The binder covered a patch of β-strands and adjoining loops on the target, a DUF3247 domain-containing protein. This surface combined exposed tryptophans and aliphatic side chains with arginines, polar groups and the target's N-terminus.

Target sequence: MTQTAERVCISDAEIAHLEMLVTQLPDQARVELVLDDDSTMVGTVAVRPTVQTFIDPAGQEGVNGLLRIDDAADPSQLRWIWLDRIREVRRLDPVR

Starting minibinder, 86 residues: SPLDIDKEYVMNTFDESKRSGEGEHIVFPLNDKYDIALQIDGDSFKLYVIGKDLKPPKKLSEEDERLVEEAREKVQRILEEWKRRQ

Folding the sequences together gives this model.
Amino acid sequence: MTQTAERVCISDAEIAHLEMLVTQLPDQARVELVLDDDSTMVGTVAVRPTVQTFIDPAGQEGVNGLLRIDDAADPSQLRWIWLDRIREVRRLDPVR
Amino acid sequence: SPLDIDKEYVMNTFDESKRSGEGEHIVFPLNDKYDIALQIDGDSFKLYVIGKDLKPPKKLSEEDERLVEEAREKVQRILEEWKRRQ
């Protein structure tokens, strides 16, 4: 069975970016994510993401990763994001 | 069509999660509306239903709920087989 993603990364630069993001997203880290559309998302890393092989809708093989950010103020609100949408990770202090 | 869950991929993911001590998410299609995000943590799993846009469903139809339960049962059987091979 092949995992699917809406988009995949192929180039060395794209893959290096994904790998760098993983180093910034350890389990339980509190982060602010700056997305590719300049919006932001704040929360806690639920599980450290991994860079995995996926197939996009056109059949192109590449890599991506699935990240879940949990909101402590609303734990019923699960937020999933593809790593390739993340431009920047900013670490936040543990205390709000 | 029948639910397409790659048994060997899931078993390999259990192996990797157990070896690393870290969780891992696998995404696979449920149908045209939803995907399954399977969180594997060593010798256990959690199953999340997400929309193709990565949003959680607000309310599943009875048919979609049956598909989710079928997926859960298939993963549970894969886990039981994986445990027997340990």

At the start, the binder's first strand ran past target Gln3 and Gln52, while binder Ala37, Tyr48, Ile50 and Leu54 gathered around target Trp80. All structures and binding effects described here were computed rather than measured.

## Candidate 1: H25Q and Q39E

H25Q in the binder's first strand and Q39E in its second were together predicted to be beneficial. His25 had rested against target Val47 and Trp80, with a backbone hydrogen bond to Gln52; Gln25 instead bonded to target Thr50 and the Leu66 backbone. Glu39 stayed against target Val47 and turned a hydrogen bond with Arg68 into a salt bridge. Charge pairing may have helped, but neither mutation was tested alone, and contacts elsewhere shifted from the target's N-terminus toward its Asp27. This became the running best.

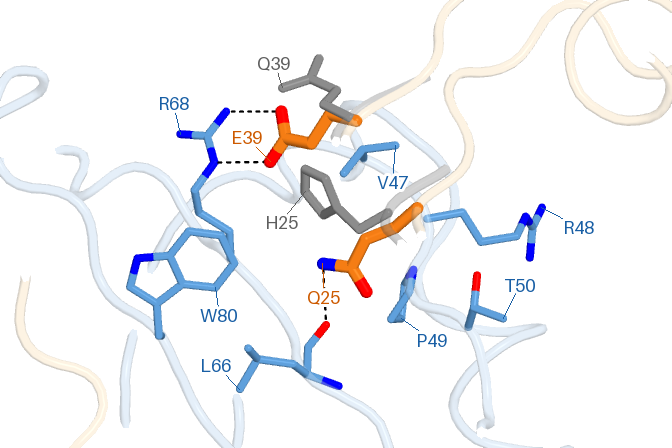
H25Q and Q39E near target Val47, Thr50, Leu66 and Arg68, with the old binder laid onto the new pose (old side chains gray, new orange, target blue). In every panel, a dashed line is a polar contact in that particular model; a bond that most other predictions lack is treated as absent in the text.

## Candidate 2: Y9L and A37K

With Y9L in the first helix and A37K in the second strand, predicted affinity decreased sharply. Tyr9 had lain against target Gln52, and Ala37 against target Trp80. The variant could not be placed reliably. A long, charged lysine may fit poorly beside the tryptophan, although losing the tyrosine could also be responsible.

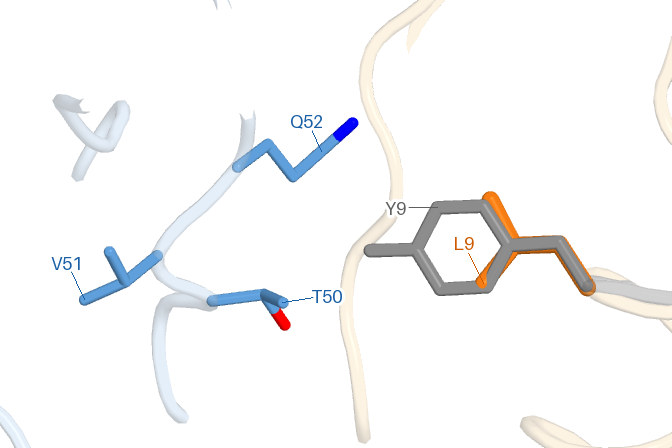
Y9L overlaid on the earlier pose, beside target Thr50, Val51 and Gln52.

## Candidate 3: Q25W and D32I

Combining Q25W with the loop mutation D32I was predicted to be strongly deleterious. Gln25 had hydrogen-bonded to target Thr50 and Leu66, whereas Asp32 had no lasting target partner. No dependable complex emerged. Tryptophan may have crowded the interface, or isoleucine may have disturbed the binder's loop.

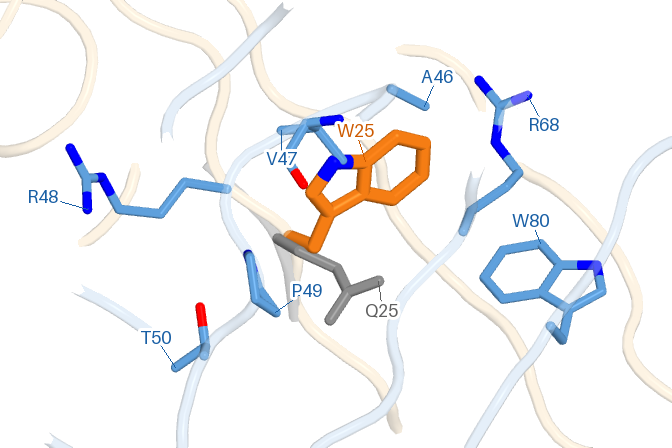
Q25W overlaid on the earlier pose, near target Val47, Thr50 and Trp80.

## Candidate 4: E24I and N31M

E24I in the first strand and N31M in the following loop produced a large increase in predicted affinity. Glu24 had only grazed the target, but Ile24 settled against target Arg48. The binder's Gly23 gained a backbone-to-backbone hydrogen bond with that arginine, and its Glu22 added contacts with target Pro26 and Asp27. Position 31 merely brushed target Met1 before and after. Strand-favoring isoleucine plausibly steadied this segment, though its effect was not isolated. Both mutations were carried forward.

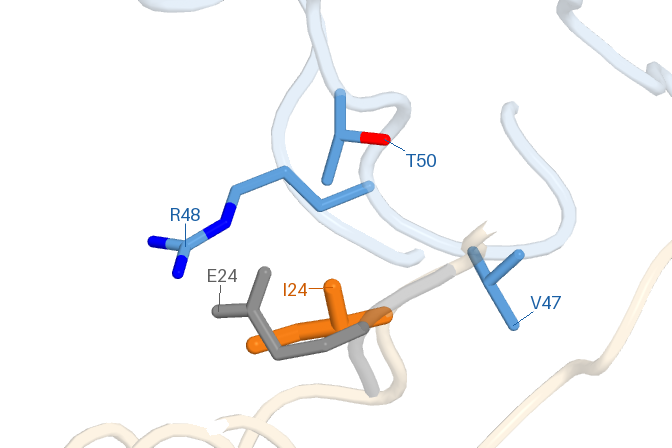
E24I beside target Val47, Arg48 and Thr50.

## Candidate 5: F28H and M31V

Pairing F28H in the first strand with M31V decreased predicted affinity greatly. Phe28 had scarcely reached target Gln3, and Met31 had scarcely reached target Met1. Such slight contacts did not explain why the variant lacked a convincing binding mode.

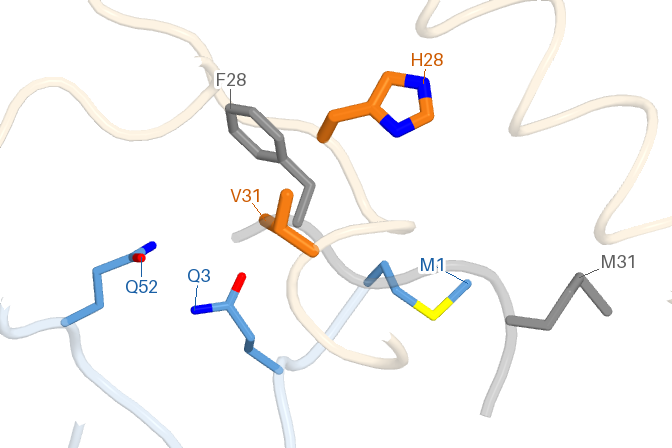
F28H and M31V overlaid on the earlier pose, near target Met1, Gln3 and Gln52.

## Candidate 6: V27E

The first-strand mutation V27E was predicted to be deleterious. Val27 had nestled against target Leu66 while its backbone bonded to target Gln52. The binder now adopted a different pose, with Glu27 forming a salt bridge to target Arg68, touching Leu78 and hydrogen-bonding to Trp80. The original site beside a leucine probably suited a nonpolar side chain better than a charge.

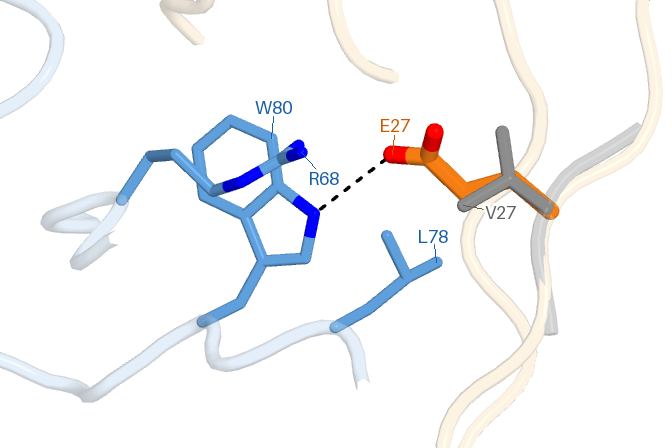
V27E near target Arg68, Leu78 and Trp80, with the old binder laid onto the new pose.

## Candidate 7: I26V and I50V

Shortening two strand residues through I26V and I50V was predicted to be neutral. Val26 largely lost the isoleucine's contact with target Thr50, Val50 still met target Trp80, and binder Val27 gained contact with target Phe54. Retaining β-branched, nonpolar side chains apparently sufficed. The running best was unchanged.

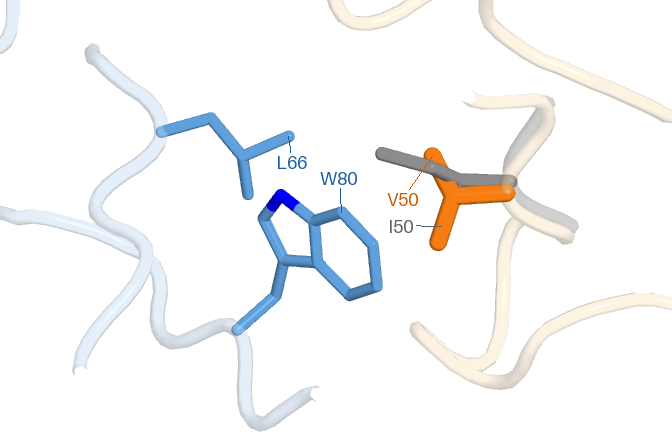
I50V beside target Leu66 and Trp80.

## Candidate 8: F28S

F28S alone caused a large decrease in predicted affinity. No reliable pose was found, although Phe28 had only skimmed target Gln3. Its ring may instead support the binder's own fold, which would also fit the histidine result in candidate 5.

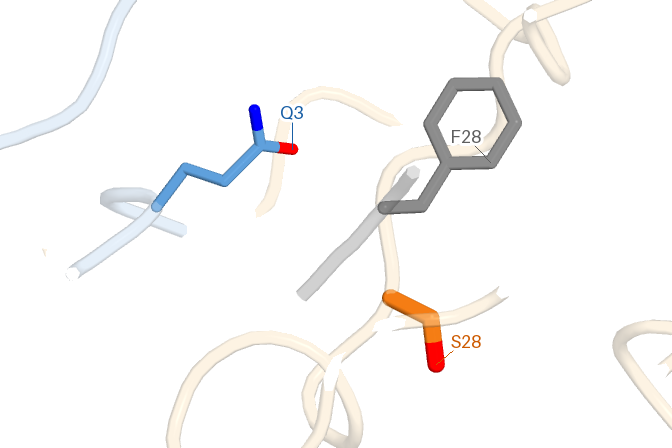
F28S overlaid on the earlier pose, beside target Gln3.

## Candidate 9: F28D and E39S

F28D together with E39S was predicted to be highly deleterious. Glu39 had contacted target Val47 and paired with Arg68, a salt bridge that serine cannot make. The variant's placement was uncertain. Because replacing Phe28 had already been costly on its own, the serine's share remained unknown.

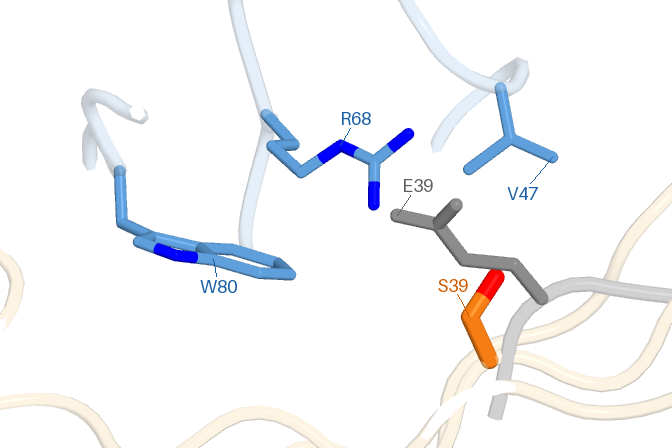
E39S near target Val47, Arg68 and Trp80.

## Candidate 10: D4A and P29A

After D4A near the binder's N-terminus and P29A in its first strand, predicted affinity fell steeply. Asp4 had hardly met target Met1, whereas Pro29 had leaned on both Met1 and Gln3. Modelling gave no trustworthy complex. Losing proline's packing and rigidity is a plausible cause, but the mutations were not separated.

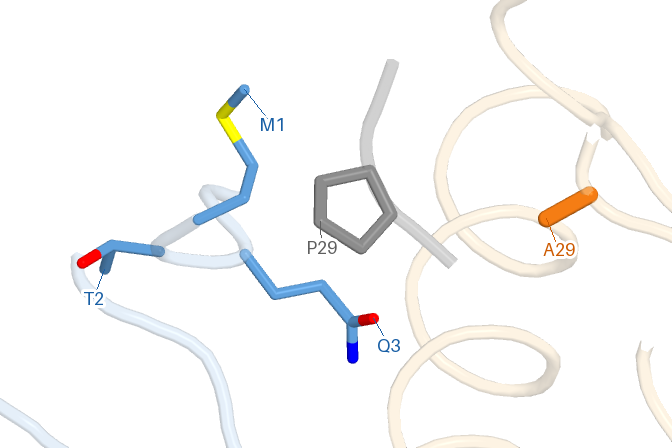
P29A overlaid on the earlier pose, beside target Met1, Thr2 and Gln3.

## Candidate 11: V27H and I50P

The pair V27H and I50P was predicted to be severely deleterious. Val27 and Ile50 had covered target Leu66 and Trp80, respectively, and the variant had no well-defined pose. Histidine brought polarity to a nonpolar contact, while proline, lacking a backbone NH, could have disrupted the third strand.

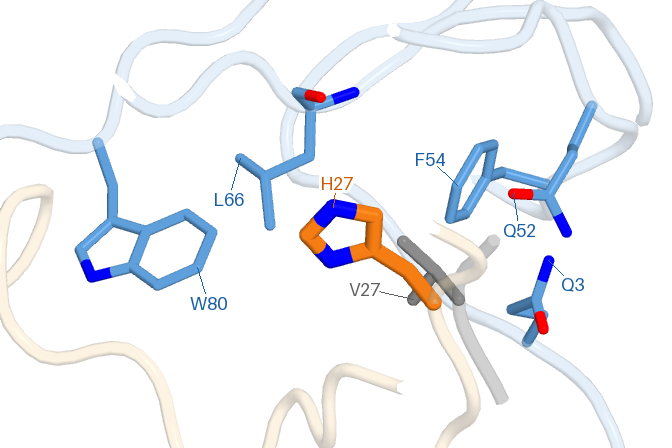
V27H overlaid on the earlier pose, near target Gln52, Phe54 and Leu66.

## Candidate 12: E22L and G23N

The adjacent loop mutations E22L and G23N markedly decreased predicted affinity. Glu22 had touched target Pro26, bonded to the Asp27 backbone and formed a salt bridge with Arg48; Leu22 barely reached any of them. Asn23 kept glycine's backbone bonds and added packing against target Asp27 and Val47. Farther away, binder Lys52 lost its bond to target Thr4. Losing the glutamate's polar interactions may have outweighed the added packing, though replacing glycine could also have strained the loop.

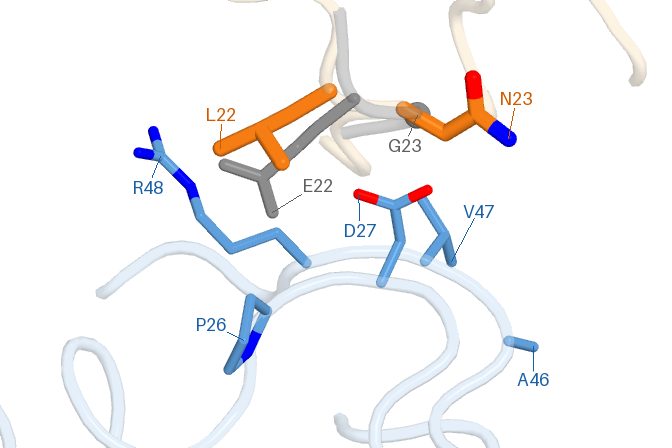
E22L and G23N near target Pro26, Asp27, Val47 and Arg48.

## Candidate 13: D35M

D35M, in the second strand, was predicted to be beneficial. Asp35 had made no consistent target contact, whereas Met35 reached target Leu66 and Trp82. Its flexible, nonpolar side chain probably extended the hydrophobic interface. Binder Ser20 also gained a hydrogen bond to target Arg48. This candidate became the running best.

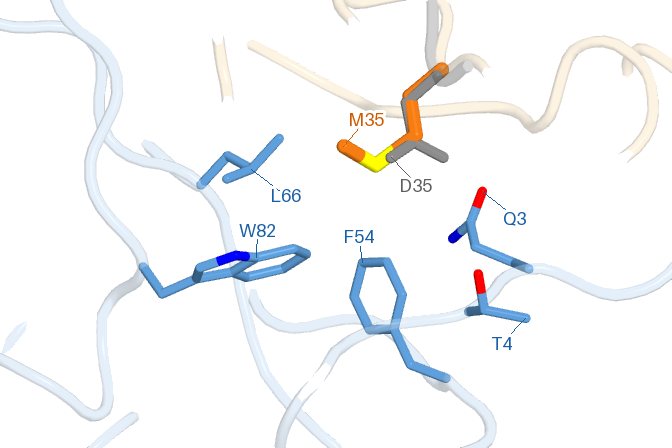
D35M near target Phe54, Leu66 and Trp82.

## Candidate 14: E16W

E16W, in the first helix, left predicted affinity essentially unchanged. Trp16 preserved packing against target Arg48 but gave up the glutamate's salt bridge, and binder Ser20 lost its bond to the same arginine. That bridge seemed replaceable, perhaps because aromatic rings also interact well with arginine. The mutation was not kept.

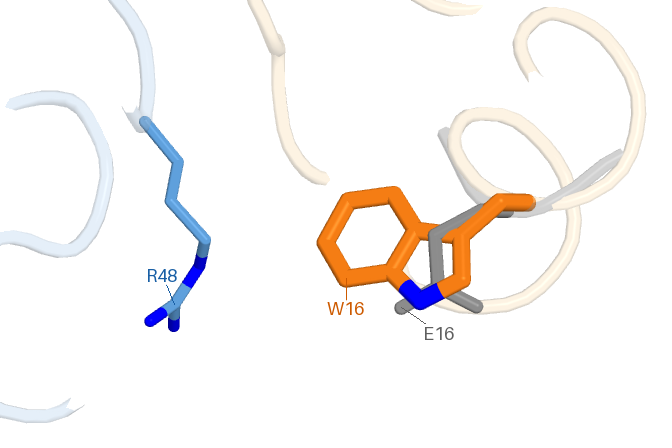
E16W beside target Arg48.

## Candidate 15: K52Q

The binder loop mutation K52Q was predicted to be neutral. Lysine and glutamine each hydrogen-bonded to target Thr4, suggesting that this contact needed no positive charge. The running best retained lysine.

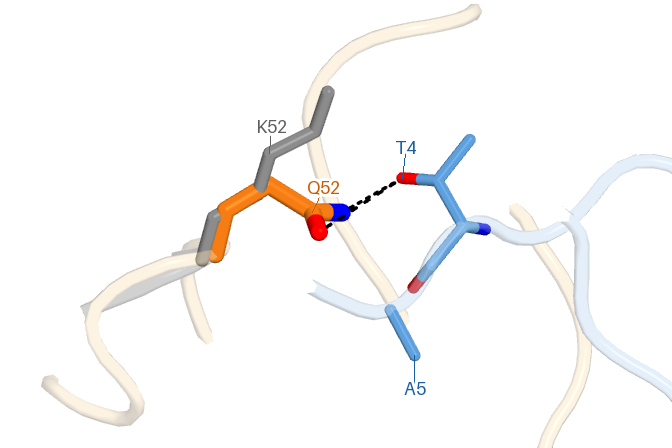
K52Q beside target Thr4 and Ala5.

## Candidate 16: Q25I

With Q25I, predicted affinity stayed about level. Ile25 kept the backbone bonds to target Arg48 and Thr50, but traded glutamine's hydrogen bonds with target Leu66 and Trp80 for packing on Pro49 and Trp80. Nonpolar contact apparently compensated for the polar bonds. The mutation was not carried forward.

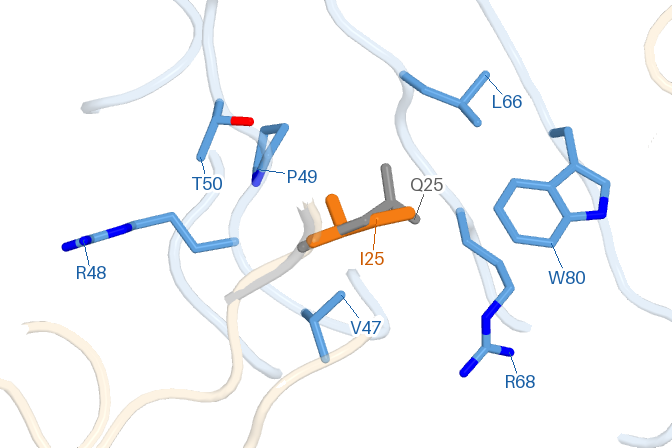
Q25I near target Val47, Pro49, Thr50 and Trp80.

## The overall best and the target's preferences

Candidate 13 was the overall best, carrying E24I, H25Q, N31M, D35M and Q39E. Its predicted affinity was far above that of the start, and its interface was modelled with confidence.

Final sequence: SPLDIDKEYVMNTFDESKRSGEGIQIVFPLMDKYMIALEIDGDSFKLYVIGKDLKPPKKLSEEDERLVEEAREKVQRILEEWKRRQ

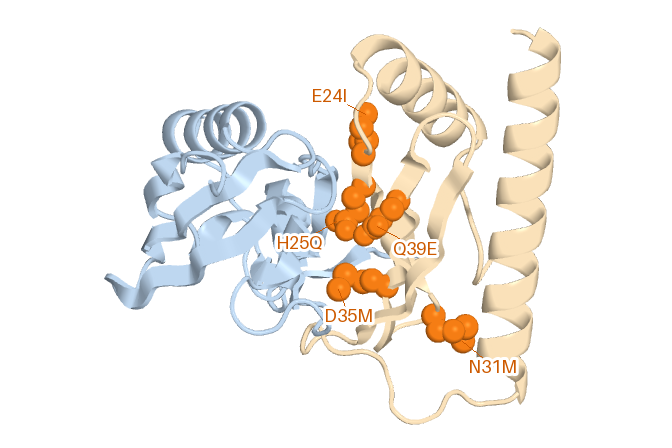
The final complex, with the target pale blue, the binder pale orange and side chains that differ from the start as orange spheres.

The predictions favored a binder whose backbone at positions 23, 25 and 27 hydrogen-bonded along target Arg48, Thr50 and Gln52. Position 25 accepted glutamine or isoleucine, and isoleucine at 24 belonged to a strongly favored pair. The target's hydrophobic patch of Leu66, Trp80 and Trp82 was best covered by the largely nonpolar binder residues Val27, Met35, Ala37, Tyr48 and Leu54, with isoleucine or valine at 50. Beside this patch, the favored designs set Glu22 and Glu39 against target Arg48 and Arg68, respectively, although neither glutamate was tested alone. Binder positions 16, 26 and 52 tolerated the substitutions tried.

The predictions argued most directly against a negative charge at binder position 27 and a polar replacement for Phe28, despite its minimal target contact. Paired mutations gave less certain warnings against tryptophan at 25, lysine at 37, proline at 50, and the loss of Pro29 or the Glu22–Gly23 loop pair.